Designing a minibinder for a Corynebacterium Suppressor of fused-like domain-containing protein

Target sequence: MDIHETAAWIDGLFDGEMSLHEAKREERYPTILATFETEEQISLCSTIGFNEVDTGLESGGLDVRCEFFTITEASQSDAMHVVDATVQTLVQANGTLHAQPDTIIPGIGLAVLPEHLTVCHGLFVAPEVWGPSVPQFIEEDRWTLMLELLLITEDEFNYAVTYGARDLLDELEKTGVNLLDWQR

Starting binder: MTKFEKLFKEMGFEDGAVPKRPKEEQLKLQREFLIEILKEAGIEDIEATMKQAEKLVNLNNPR

All structures and effects described here are a model's predictions, unverified by experiment.

1. We begin with Lys20Ala, Glu40Asp and Leu59Phe, which flag a possible affinity loss against the reference, our best design so far. Binder Phe59 reaches more of the target, including Ile104 and Ala160, but Ala20 gives up salt bridges to target Asp54 and Asp63. That loss probably outweighs the added surface, and the starting design remains the reference.

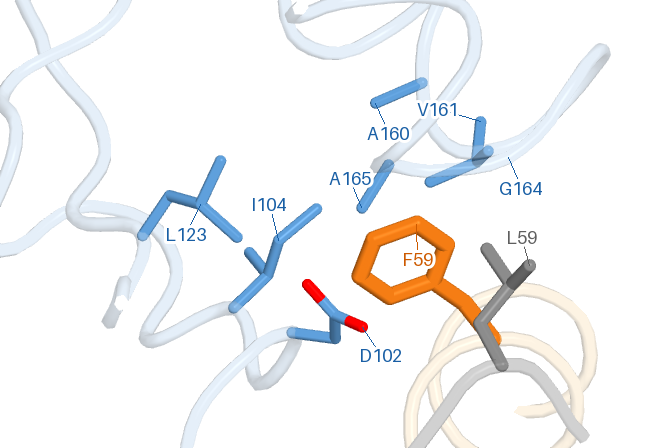
Leu59Phe near target Ile104, Ala160 and Val161, with the old side chain gray, the new one orange and target residues blue. The close-ups each come from a single predicted structure, whose polar contacts are dashed; some don't hold up in repeat predictions, and the text doesn't count them.

2. Against the reference, Leu7Ser, Val18Arg and Phe33Gln are predicted to leave a poorer binder. Arg18 gains a salt bridge to target Glu58, but Ser7 leaves target Trp143, and of the target patch Phe33 covered (Thr89, Gln92, Ala93, Leu97), Gln33 retains only Ala93. The new polar contacts apparently cannot replace that hydrophobic packing.

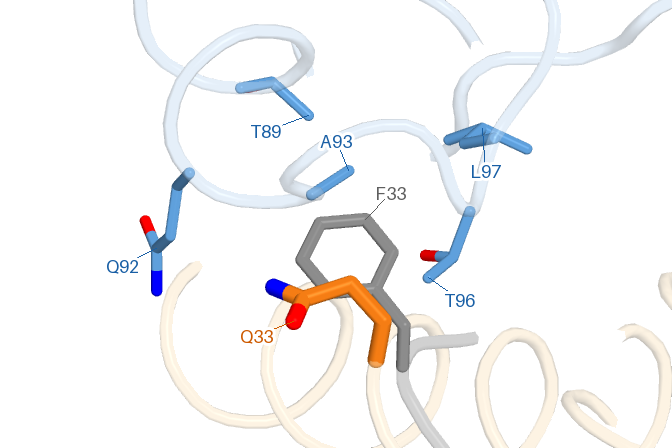
Phe33Gln beside target Thr89, Gln92, Ala93 and Leu97.

3. Phe4Trp, Met11Ile and Ala41Trp make a weaker predicted binder. Trp4 and Ile11 keep their predecessors' partners, and Trp41 adds contacts around target Ile108. Meanwhile, binder Phe33 loses target Leu97, and binder Ile37 loses target Pro106. The extra bulk may unseat its neighbours.

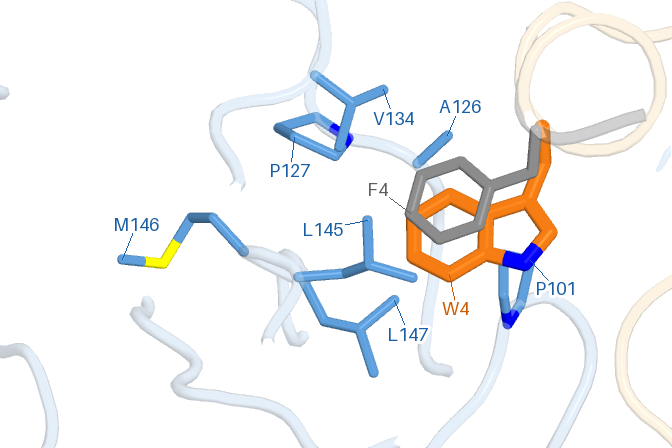
Phe4Trp among target Pro101, Val134, Leu145 and Leu147.

4. We try Lys3Phe, Arg21Phe and Gln30Asn; binding drops sharply, per the model. Lys3 had a salt bridge to target Glu128 and hydrogen bonds to the target backbone at Pro127 and Gly131, while Arg21 bonded to the target backbone at Asn94 and Gly95. Phenylalanine can do neither job, which likely explains the drop. Asn30 keeps its hold on target Thr96.

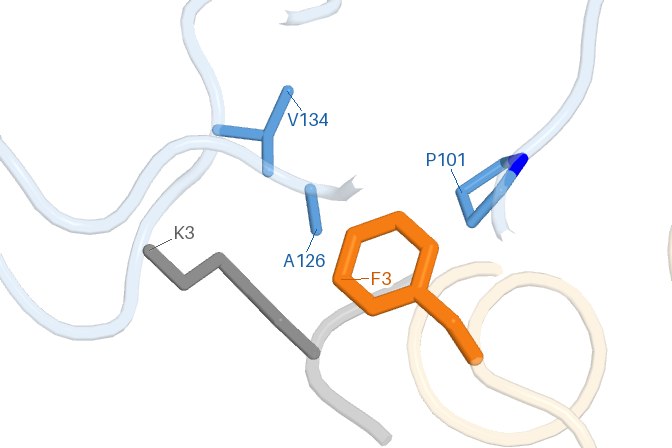
Lys3Phe near target Pro101, Ala126 and Val134, with the old binder laid onto the new pose.

5. With Phe8Asn, Gln26Asn and Lys55Arg, the binder likely ranks below the reference. Phe8, in the first helix, lay against target Val64, Trp143 and Leu145; small, polar Asn8 finds no lasting partner. The shorter Asn26 keeps target His98 but loses Thr96, and Arg55 still touches target Val161. The lost ring is a plausible cause.

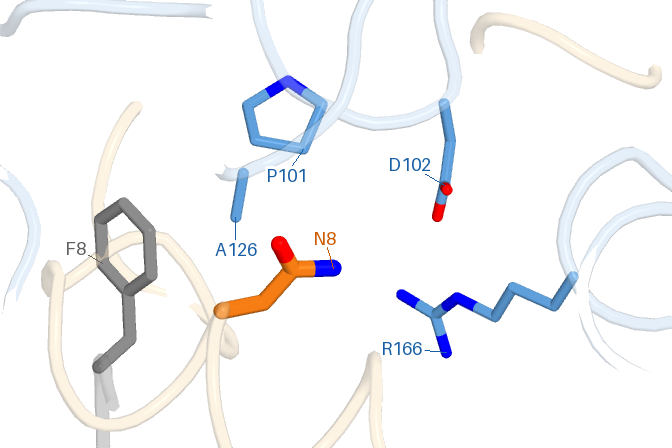
Phe8Asn with target Pro101, Asp102, Ala126 and Arg166, the old binder laid onto the new pose.

6. Given Phe4Tyr, Phe8Lys and Leu59Glu, affinity will probably decrease. Lys8 makes no stable contact, and Glu59 only grazes the target. Tyr4 sits by target Pro101, Asp102 and Arg166, away from the Leu145 and Leu147 that Phe4 reached. Without a ring at position 8, the first helix seems to slip.

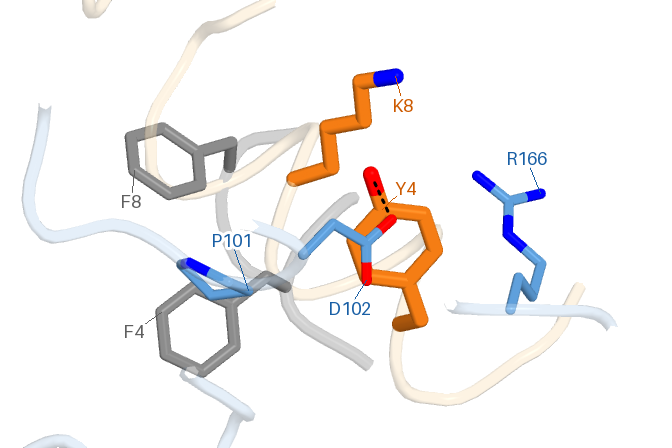
Phe4Tyr and Phe8Lys with target Pro101, Asp102 and Arg166, the old binder laid onto the new pose.

7. Leu29Tyr, Phe33His and Glu40Asp flag a possible loss of affinity. Tyr29 still rests on target Thr96, and position 40 stays out of contact. His33 hydrogen-bonds to the backbone of target Gln92 but loses Thr89 and Leu97. As in step 2, this patch appears to prefer a hydrophobic ring to a polar side chain.

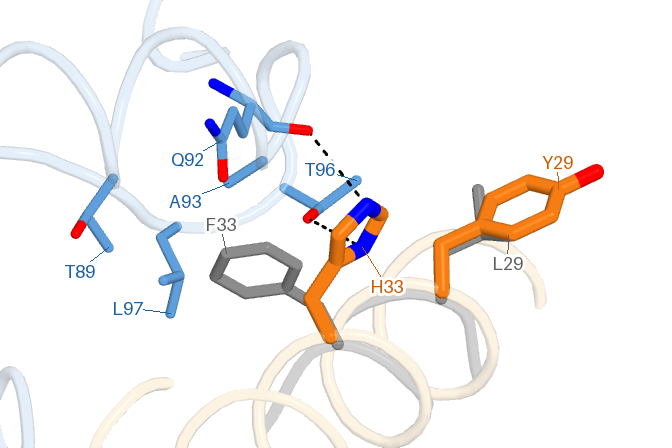
Phe33His and Leu29Tyr beside target Thr89, Gln92, Thr96 and Leu97.

8. Thr2Asn, Phe8Tyr and Phe13Arg are predicted to leave a better binder. Arg13, in the loop after the first helix, stays against target Trp143 and adds hydrogen bonds to the target backbone at Ser59 and Gly60. Tyr8 keeps a ring on target Trp143 and Leu145, while Asn2 only brushes the surface. The new bonds may help, though no edit is isolated. All three carry forward into the new reference.

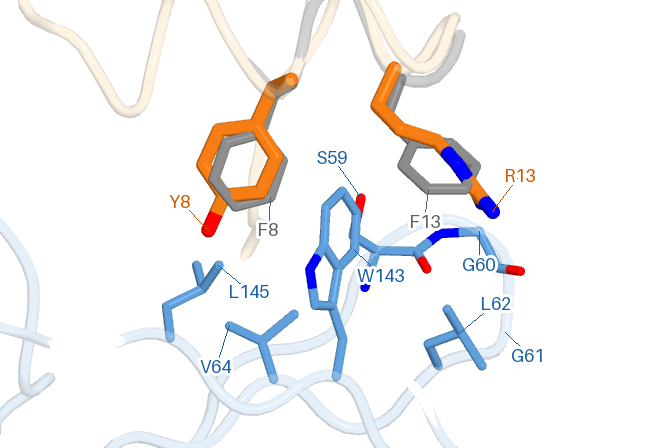
Phe13Arg and Phe8Tyr beside target Ser59, Gly60, Trp143 and Leu145.

9. Relative to this reference, Tyr8Thr, Lys20Glu and Leu59Ile make a much poorer predicted binder. Glu20 puts a negative charge beside target Asp54 and Asp63, turning attraction into likely repulsion. Thr8 loses the ring's contacts, and binder Lys3 loses its backbone hydrogen bonds. Ile59 adds target Ile104, apparently too little to compensate.

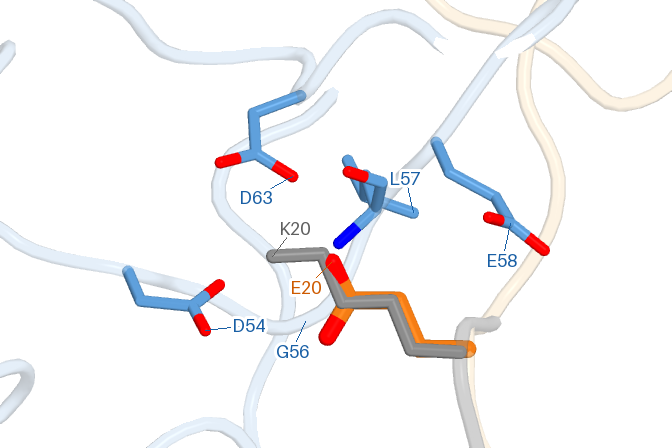
Lys20Glu near target Asp54, Glu58 and Asp63.

10. We try Pro19Leu, Lys20Asn and Gln52Ile; modelled binding falls steeply. Asn20 keeps none of the lysine's contacts, and Leu19 leaves target His98 for Gly56 and Gly95. The whole binder shifts, breaking the polar contacts of its Lys3, although Ile52 adds target Val161. The original loop probably helps set the binder's position.

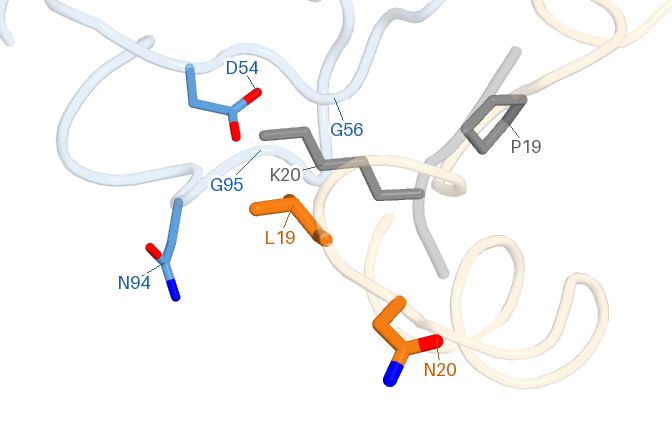
Lys20Asn and Pro19Leu near target Asp54, Gly56 and Gly95, with the old binder laid onto the new pose.

11. With Phe4Tyr, Ile37Leu and Ile43Tyr, the binder likely ranks above the reference. Tyr4 keeps the phenylalanine's hydrophobic pocket and adds a hydrogen bond to the backbone of target Met146. Unlike in step 6, it has an aromatic neighbour at position 8, which may hold it in place. Leu37 trades target Pro106 for Thr89, and Tyr43 hydrogen-bonds to target Glu154 where isoleucine had no partner. This design becomes the reference.

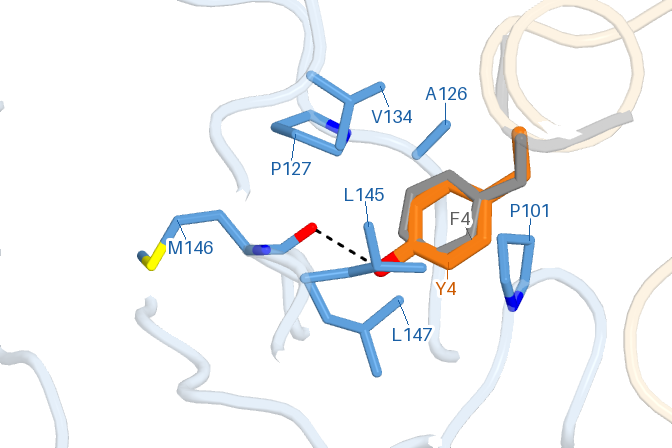
Phe4Tyr among target Pro101, Leu145, Met146 and Leu147.

12. Given Ala17Thr, Lys20Tyr and Arg21Tyr, affinity will probably decrease greatly. The model cannot place this binder reliably, so we have no new contacts to read. Ala17 had nestled against target Leu57 and Val64, and the two basic residues supplied salt bridges and backbone hydrogen bonds. Removing both positive charges plausibly unmoors the loop.

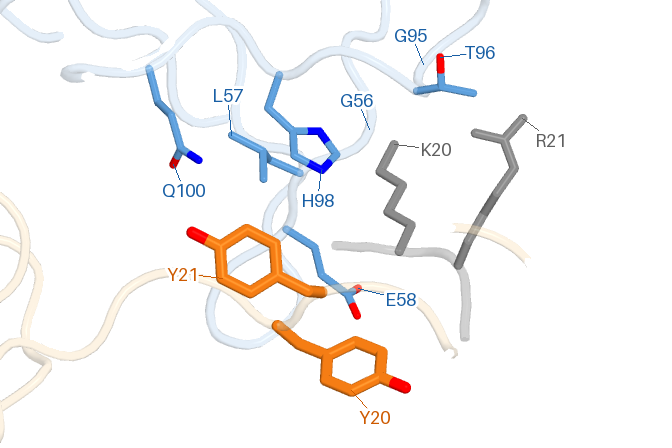
Lys20Tyr and Arg21Tyr near target Gly56, Glu58 and Gly95, with the variant laid onto the earlier design's pose.

13. Tyr8Asn, Leu34Trp and Leu38Met flag a possible large affinity loss. Trp34 preserves contact with target Leu97 and Pro106, but Met38 lets go of Pro106. Asn8 again finds no partner, and binder Lys3 loses part of its grip. The missing ring is once more a suspect.

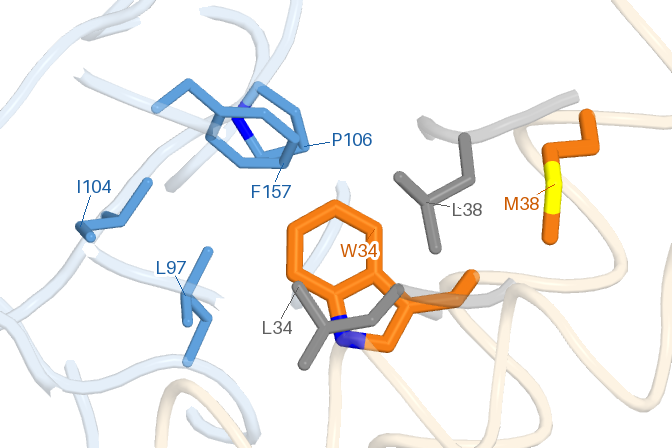
Leu34Trp and Leu38Met beside target Leu97, Ile104 and Pro106.

14. Glu5Asp, Leu34Val and Leu38Ile are predicted to leave a poorer binder. Asp5 maintains the salt bridge to target Arg166, and Ile38 still meets target Pro106. Val34, in the second helix, loses target Leu97 and Pro106, perhaps because it is too short to reach them.

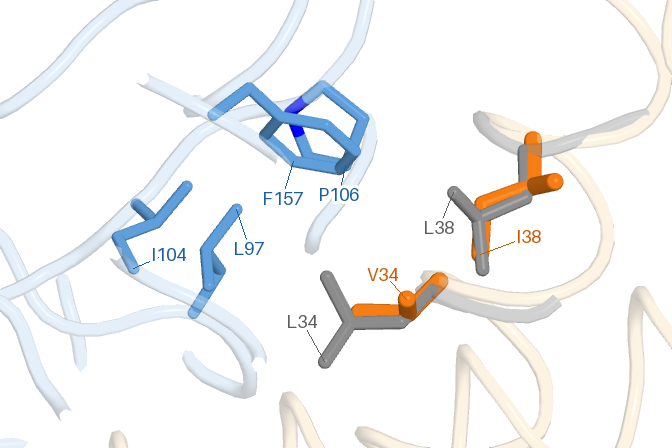
Leu34Val and Leu38Ile beside target Leu97, Pro106 and Phe157.

15. Tyr8Phe, Arg13Phe and Asn60Phe make a roughly equivalent predicted binder. The first two restore the starting rings against target Ser59 and Trp143. Phe60 exchanges a hydrogen bond to the backbone of target Ile104 for packing with Leu97 and Ile104. Gains and losses may cancel, and the reference stays.

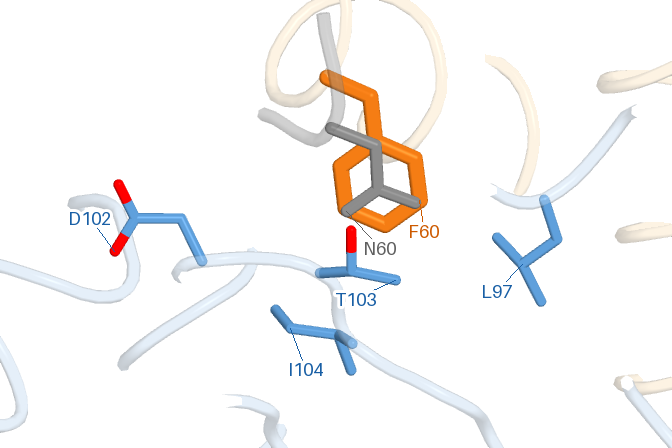
Asn60Phe beside target Leu97, Thr103 and Ile104.

16. We try Met50Lys, Gln52Ile and Lys55Arg; binding rises, per the model. In the third helix, Ile52 settles against target Phe157 and Val161, which glutamine only skimmed. Arg55 adds hydrogen bonds to the target backbone at Val161 and Thr162, while position 50 remains out of contact. Ile52 and Arg55 appeared separately in steps 10 and 5, where accompanying edits may have masked any benefit. All three edits are kept.

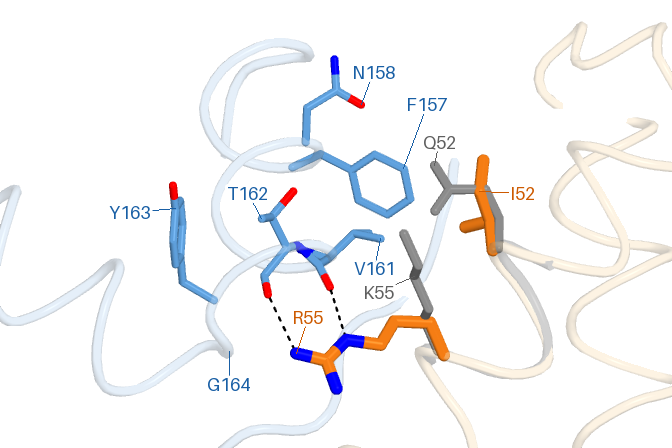
Lys55Arg and Gln52Ile beside target Phe157, Val161 and Thr162.

The design from step 16 is the best overall, with a confidently modelled interface and far better predicted binding than the start. It combines the edits of steps 8, 11 and 16.

Final binder: MNKYEKLYKEMGREDGAVPKRPKEEQLKLQREFLIELLKEAGYEDIEATKKIAERLVNLNNPR

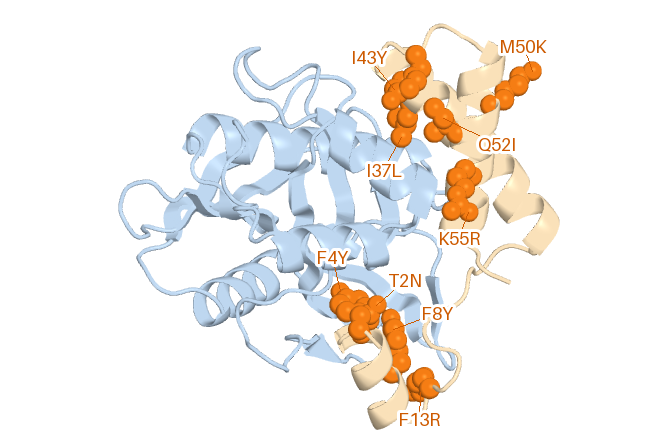
The final complex, with the target pale blue, the binder pale orange and side chains that differ from the start as orange spheres.

What does this target want? Since edits came in groups, the lessons are inferences. The predictions favor aromatic rings at binder positions 4 and 8, against the hydrophobic surface around target Trp143, Leu145 and Leu147. They favor Lys20 facing target Asp54 and Asp63, with Lys3 and Arg21 bonding to target loops. In the second helix, they favor Phe33 over the target's Leu97 patch and leucines at 34 and 38 by target Pro106. The improved designs also add hydrogen-bond donors at binder positions 4, 13, 43 and 55, and hydrophobic Ile52 against target Phe157 and Val161.

The predictions argue against non-aromatic polar residues at binder position 8, polar ones at 33, and losing the positive charge at 3, 20 or 21, particularly reversing it at 20. Extra bulk also looks unhelpful when it comes at the cost of these contacts.